Interviewer: What are we starting from, and how does it sit?

The target is a Streptomyces N-terminal phage integrase SAM-like domain-containing protein: METQFARGTLRDLRGGEISFGDWHDRWWQARVVEPQTLRGDASTIKNHVLPHWAAREMGAITRMDVQTWIREMVEKEVGASAIKRAYNLTSSIMRAAVDDDVVAVSPCRNIDLPAIAIKPPQWFTLDQAQEHPG

The binder is a nanobody, numbered sequentially rather than by an antibody scheme: DVQLVESGGGVVQPGGSLRLSCVASGYTSGISSMGWYRQAPGKEREKVAHIYSLGVPKYADSAKGRFTISRDESKNTVYLQMNSLRPEDTAAYYCRAYNAFRSRAYWGQGTLVTVSS

Modelled complex:
Amino acid sequence: METQFARGTLRDLRGGEISFGDWHDRWWQARVVEPQTLRGDASTIKNHVLPHWAAREMGAITRMDVQTWIREMVEKEVGASAIKRAYNLTSSIMRAAVDDDVVAVSPCRNIDLPAIAIKPPQWFTLDQAQEHPG
Amino acid sequence: DVQLVESGGGVVQPGGSLRLSCVASGYTSGISSMGWYRQAPGKEREKVAHIYSLGVPKYADSAKGRFTISRDESKNTVYLQMNSLRPEDTAAYYCRAYNAFRSRAYWGQGTLVTVSS
């Protein structure tokens, strides 16, 4: 009974009106974060998140779609930090969707992200730095 | 509590152009995105072009390169410039708006575009 009831609730799709873009807008309106964070997040969303996801139906986004999206950004030479920020925002949007029963499970699971370069401290030897390129 | 009124439909020859307009009224402060759908007789309604939050436009493959969507927020109006029209573009065109504060989509009554063969 719970599975049938929950499944019926999760699968109430009326003509595909629940796009990523519409869900993002509802999520965005409800955020409680600092104004500076909102401005930074808006830039990442405008440049990387909505251009890719906005027209997609929330329930049709798969884990492999997310992984492919990350690969595409790497191929376009988007920086690793920007990719991580875009991914983290998308993951938060999808988490909220799970919490609200918009989707059954987040597609943001076990996603490979590019490494973020980190300069080693100056006291490291150059041999040690070659083992942790960054 | 949001009303959408489309205009600019009509009859045009293949290769011609039309510009559709949609004016939103009522509770417009929560409108975060606007766009256009179309429905040909006997077919399902399909997205044509939509401007999402932050001014991000998206186009269906059938519209890319021929149609341009734009929005004037000061007038609560969205436009669809349709160029190089083809008979298969013949449909009723519907304006859609999403109001994030209401968590609801709103639809206009439609404007007819006919591209005569």

Designer: All structures and outcomes here are computed predictions, unverified by measurement. The binder's CDR2 lays Tyr52, Leu54 and Val56 against a largely nonpolar helical surface. Nearby, binder Ser32 and Ser53 hydrogen-bond to target Asp25, while in CDR3, Arg96 forms a salt bridge with target Asp22 and Ser103 hydrogen-bonds to target Arg26.

Interviewer: Is the interaction likely to be reinforced by the binder changes L54Y, F101R and S103N?

Designer: No, likely badly undermined, with no reliable pose. Leu54 fits against target Ala42, Ile45 and Lys46, where tyrosine may be too bulky, though the CDR3 changes could also be responsible.

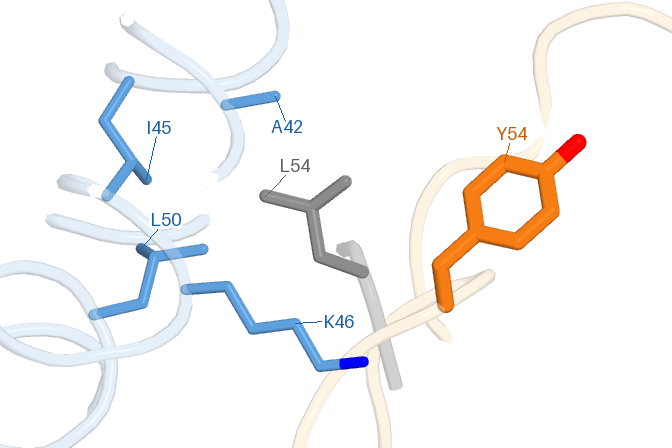
L54Y overlaid on the earlier pose near target Ala42, Ile45 and Lys46, with the old side chain gray, the new orange and target residues blue. The close-ups each come from a single predicted structure, whose polar contacts are dashed; some don't hold up in repeat predictions, and the text doesn't count them.

Interviewer: If we make K58D, Y98F and A105S, do we lose affinity?

Designer: No, predicted affinity is about the same, so the starting design stays the parent, our best so far. Position 58 loses its hydrogen bond to target Pro51's backbone. In a shifted pose, CDR3's Ser105 gains one to target Asp12, perhaps compensating.

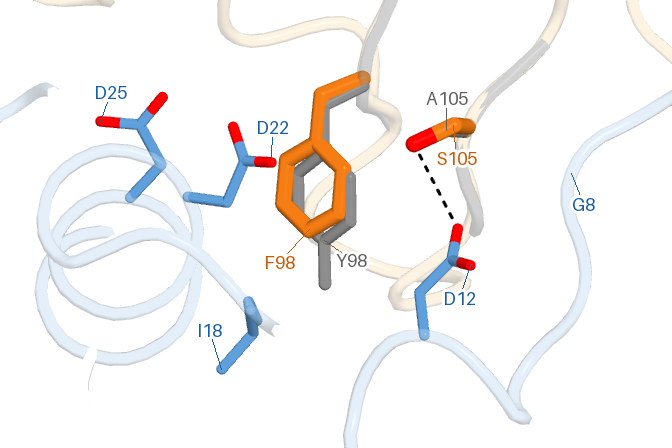
Y98F and A105S near target Asp12, Asp22 and Asp25, with the parent overlaid on the new pose.

Interviewer: Any binding benefit from K58I, Y98F and A100L?

Designer: None. They're a large predicted liability. In CDR3, Leu100 reaches target Gln29, but position 98 loses target Asp25 and Ser103 stops resting against target Arg26. The larger leucine may displace its neighbours.

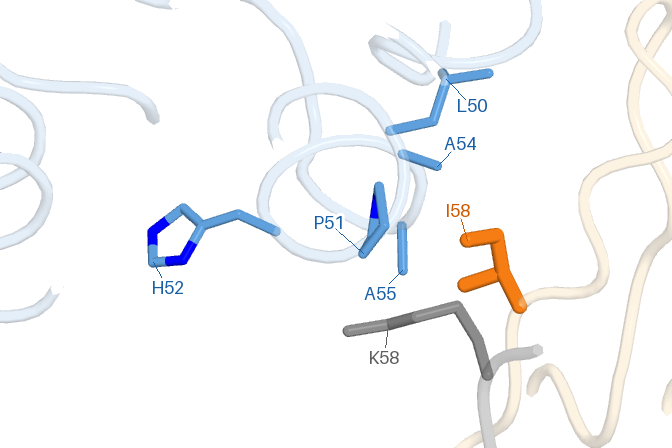
K58I beside target Pro51, Ala54 and Ala55.

Interviewer: Does the L54Y, S103N variant outperform the parent at binding?

Designer: No, it's predicted to underperform severely, again without a dependable pose. So the first step's loss doesn't require F101R. Either Leu54's nonpolar fit or Ser103's contact with target Arg26 could be what matters.

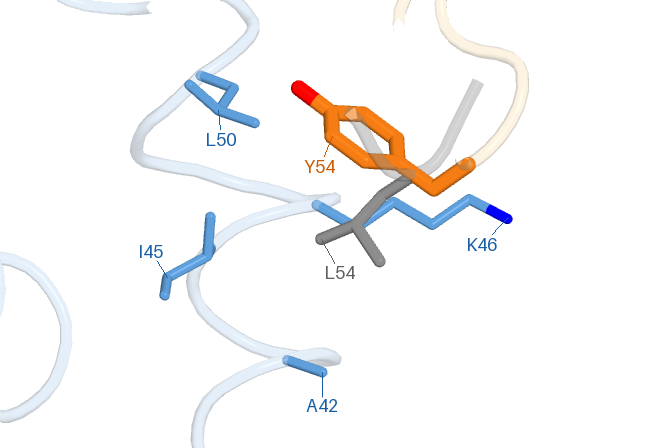
L54Y overlaid on the parent's pose near target Ala42, Ile45 and Lys46.

Interviewer: Is the interaction likely to be reinforced by Y52W, V56I and K58D?

Designer: Yes, likely reinforced, and this becomes the parent. Trp52 still covers target Gly21, Ala54 and Ala55, and Ile56 still meets target Lys46, Leu50 and Pro51. Larger hydrophobic side chains may fill these sites better, outweighing the hydrogen bond lost at 58, but no change is isolated.

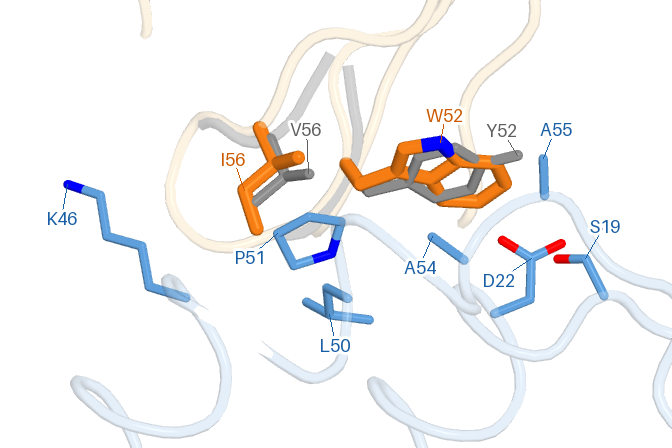
Y52W and V56I against target Lys46, Leu50, Pro51, Ala54 and Ala55.

Interviewer: If we make W52Y, Y98F and S103N, do we lose affinity?

Designer: Yes, predicted affinity falls sharply. The binder shifts, Tyr52 misses target Ala55, and Asn103 touches target Arg26 without serine's hydrogen bond. Both CDR2 and CDR3 seem to loosen.

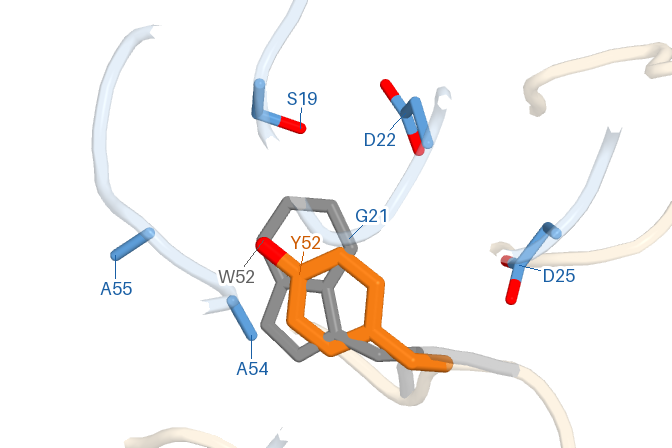
W52Y near target Gly21, Ala54 and Ala55, with the parent overlaid on the new pose.

Interviewer: Any binding benefit from S53L, I56Y and F101S?

Designer: None. They're a predicted liability. Leu53 adds contact with target Trp28 and Gln29, but Tyr56 loses target Lys46, and Ser32 its hydrogen bond to target Asp25. Extra CDR2 bulk may be what moves the binder.

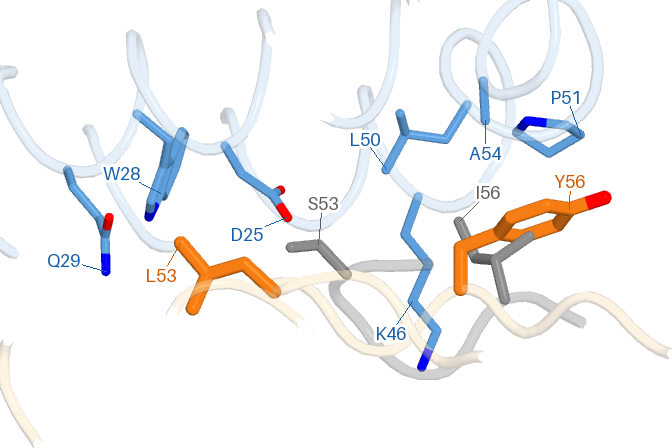
I56Y and S53L near target Asp25, Trp28, Leu50 and Pro51.

Interviewer: Does the S32T, Y98R, S103R variant outperform the parent?

Designer: No, its computed binding is far worse, and its placement is uncertain. In the parent, CDR1's Ser32 bonds to target Asp25 and Tyr98 lies across target Asp22 and Asp25. Those fits may be disturbed, and Arg103 might repel target Arg26.

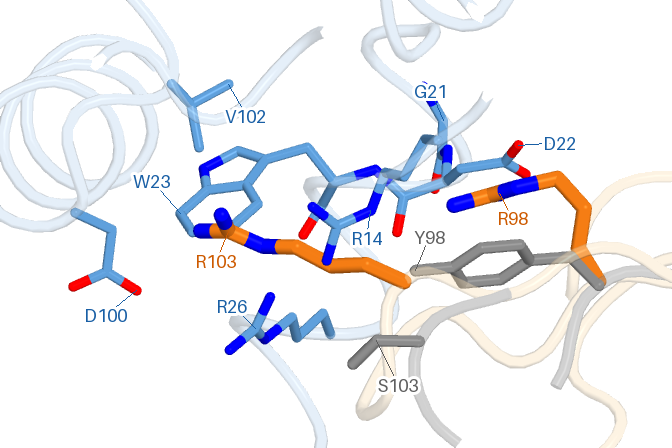
Y98R and S103R overlaid on the parent's pose near target Asp22 and Arg26.

Interviewer: Is the interaction likely to be reinforced by S33K, A100Q and S103Q?

Designer: No, likely undermined. CDR1's Ser33 only grazes the target, whereas Lys33 forms a salt bridge with target Asp22. But the pose moves, binder Arg96 loses its own bridge there, and Gln103 leaves target Arg26. The new charge pair seems merely to replace an old one.

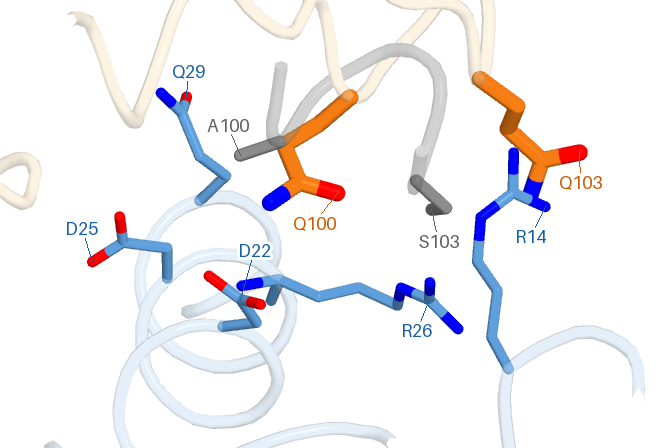
A100Q and S103Q near target Asp25, Arg26 and Gln29.

Interviewer: If we make Y98K, F101N and S103W, do we lose affinity?

Designer: Yes, modelled affinity falls steeply. Lys98 pairs with target Asp22, Asn101 hydrogen-bonds to target Gln29, and Trp103 spreads over target Leu13, Ile18, Trp23 and Arg26. Yet the binder shifts, breaking Arg96's salt bridge, which may matter more than these additions.

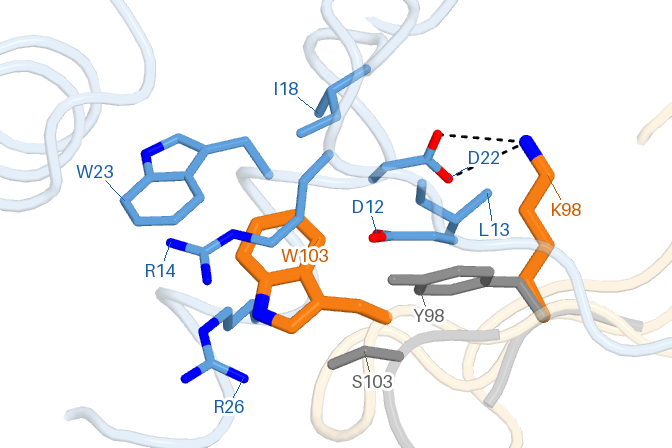
S103W and Y98K near target Leu13, Asp22 and Trp23, with the parent overlaid on the new pose.

Interviewer: Any binding benefit from W52Y and S103N?

Designer: None. They're a major predicted liability even without Y98F. Position 103 again loses its hydrogen bond, and as the binder moves, Leu54 slips off target Ala42 and Ile45. This step can't separate the two changes.

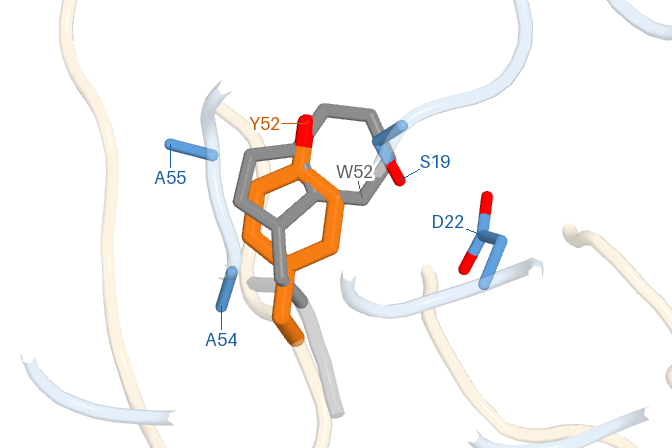
W52Y near target Ser19, Ala54 and Ala55, with the parent overlaid on the new pose.

Interviewer: Does the S33V, S53K variant outperform the parent?

Designer: No, it's predicted to underperform badly, and no trustworthy pose emerges. Lysine might seem suited to target Asp25, but Ser53 already hydrogen-bonds there, and a long side chain may not fit. Val33 could also crowd the target's aspartates.

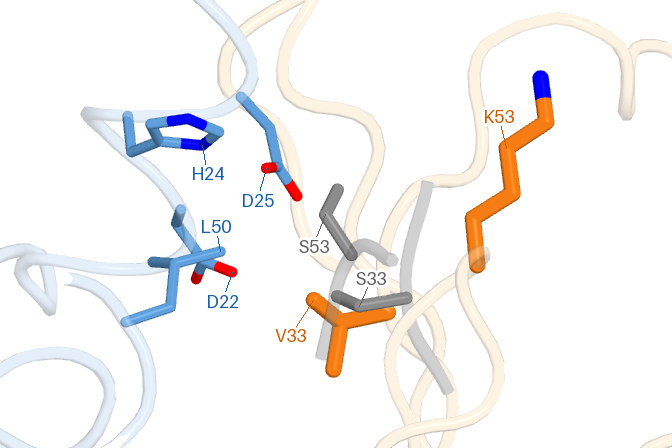
S53K and S33V overlaid on the parent's pose near target Asp22 and Asp25.

Interviewer: Is the interaction likely to be reinforced by Y98F, A100L and F101S?

Designer: No, likely greatly undermined. Ser101 gives up target Gln29 while Leu100 reaches it, and the shifted CDR2 loses target Ala55 and Leu50. Both leucine and glutamine at 100 accompany losses, suggesting that alanine's small size helps.

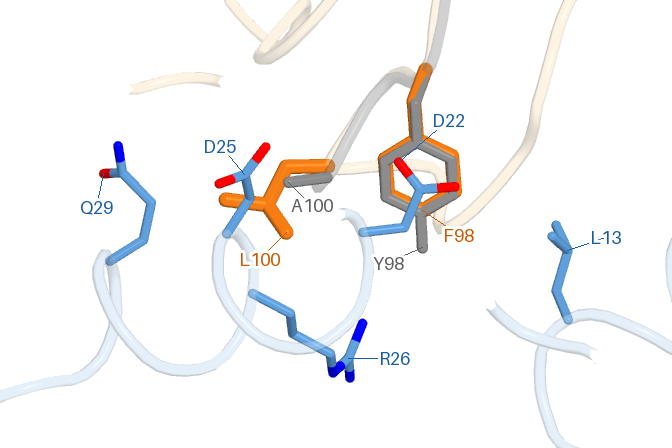
Y98F and A100L near target Asp22, Asp25 and Gln29, with the parent overlaid on the new pose.

Interviewer: If we make Y98F and F101R, do we lose affinity?

Designer: No, we're predicted to gain it, and this becomes the parent. Phe98 keeps the ring against target Asp22 and Asp25, and Arg101 keeps contact with target Gln29. The contacts don't explain the gain, though a positive charge may suit this acidic neighbourhood.

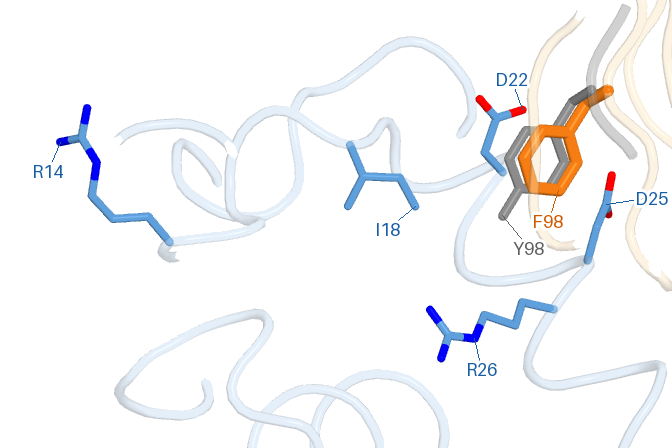
Y98F beside target Asp22, Asp25 and Arg26.

Interviewer: Any binding benefit from F98R and S103Q?

Designer: None. They're a severe predicted liability, leaving the pose unresolved. Arginine removes the ring lying on the target's aspartates, and glutamine may be too long beside target Arg26. Complementary charge alone seems insufficient.

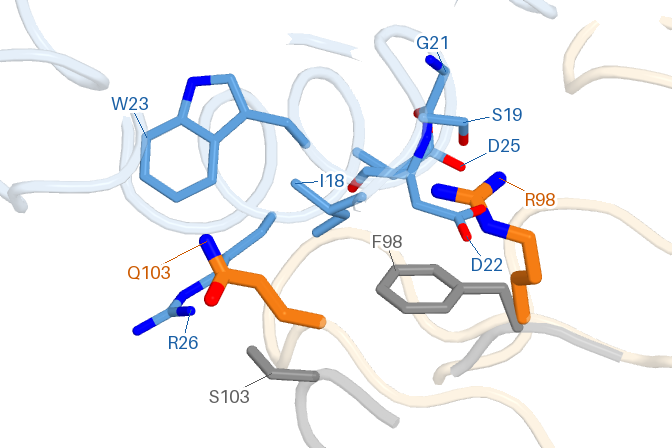
F98R and S103Q overlaid on the parent's pose near target Asp22, Asp25 and Arg26.

Interviewer: Does the R96I, F98D, S103L variant outperform the parent?

Designer: No, it's expected to underperform by far. Ile96 cannot make the salt bridge, and Asp98 puts a negative charge beside target Asp22, probably repelling it. The binder shifts, with Leu103 contacting target Leu13 and Arg14 instead of Arg26.

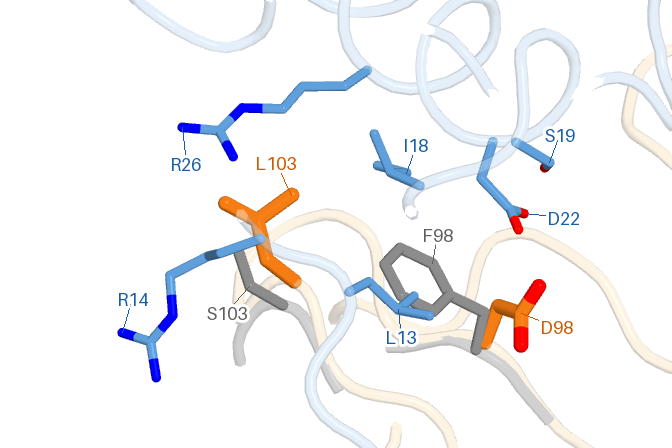
F98D and S103L near target Leu13, Arg14 and Asp22, with the parent overlaid on the new pose.

Interviewer: Which design is best overall?

Designer: The one carrying Y52W, V56I, K58D, Y98F and F101R. Its interface is confidently modelled, and its predicted binding is far better than the start's.

Its sequence is: DVQLVESGGGVVQPGGSLRLSCVASGYTSGISSMGWYRQAPGKEREKVAHIWSLGIPDYADSAKGRFTISRDESKNTVYLQMNSLRPEDTAAYYCRAFNARRSRAYWGQGTLVTVSS

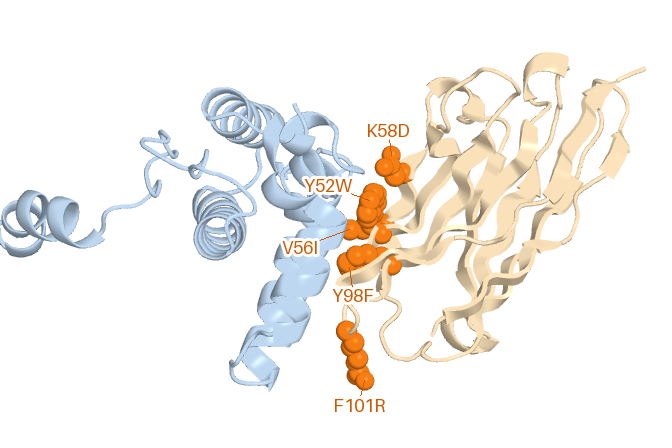
The final complex, with the target pale blue, the binder pale orange and side chains that differ from the start as orange spheres.

Interviewer: What does this target want from a binder?

Designer: The predictions favor a hydrophobic CDR2, with Trp52, Leu54 and Ile56 covering the target's surface between Ala42 and Ala55. Around target Asp22 and Asp25, they favor small hydrogen-bonding serines at binder positions 32 and 53, a salt-bridging arginine at 96 and an aromatic ring at 98. Binder positions 100 and 103 seem best kept small, while 101 accommodates arginine and 58 can do without its hydrogen bond.

They disfavor tyrosine at 54 or 56, long side chains at 53, charge at 98 and replacing Ser103, although each is inferred from changes made together. Above all, they caution against adding contacts at the cost of the existing pose and Arg96's salt bridge.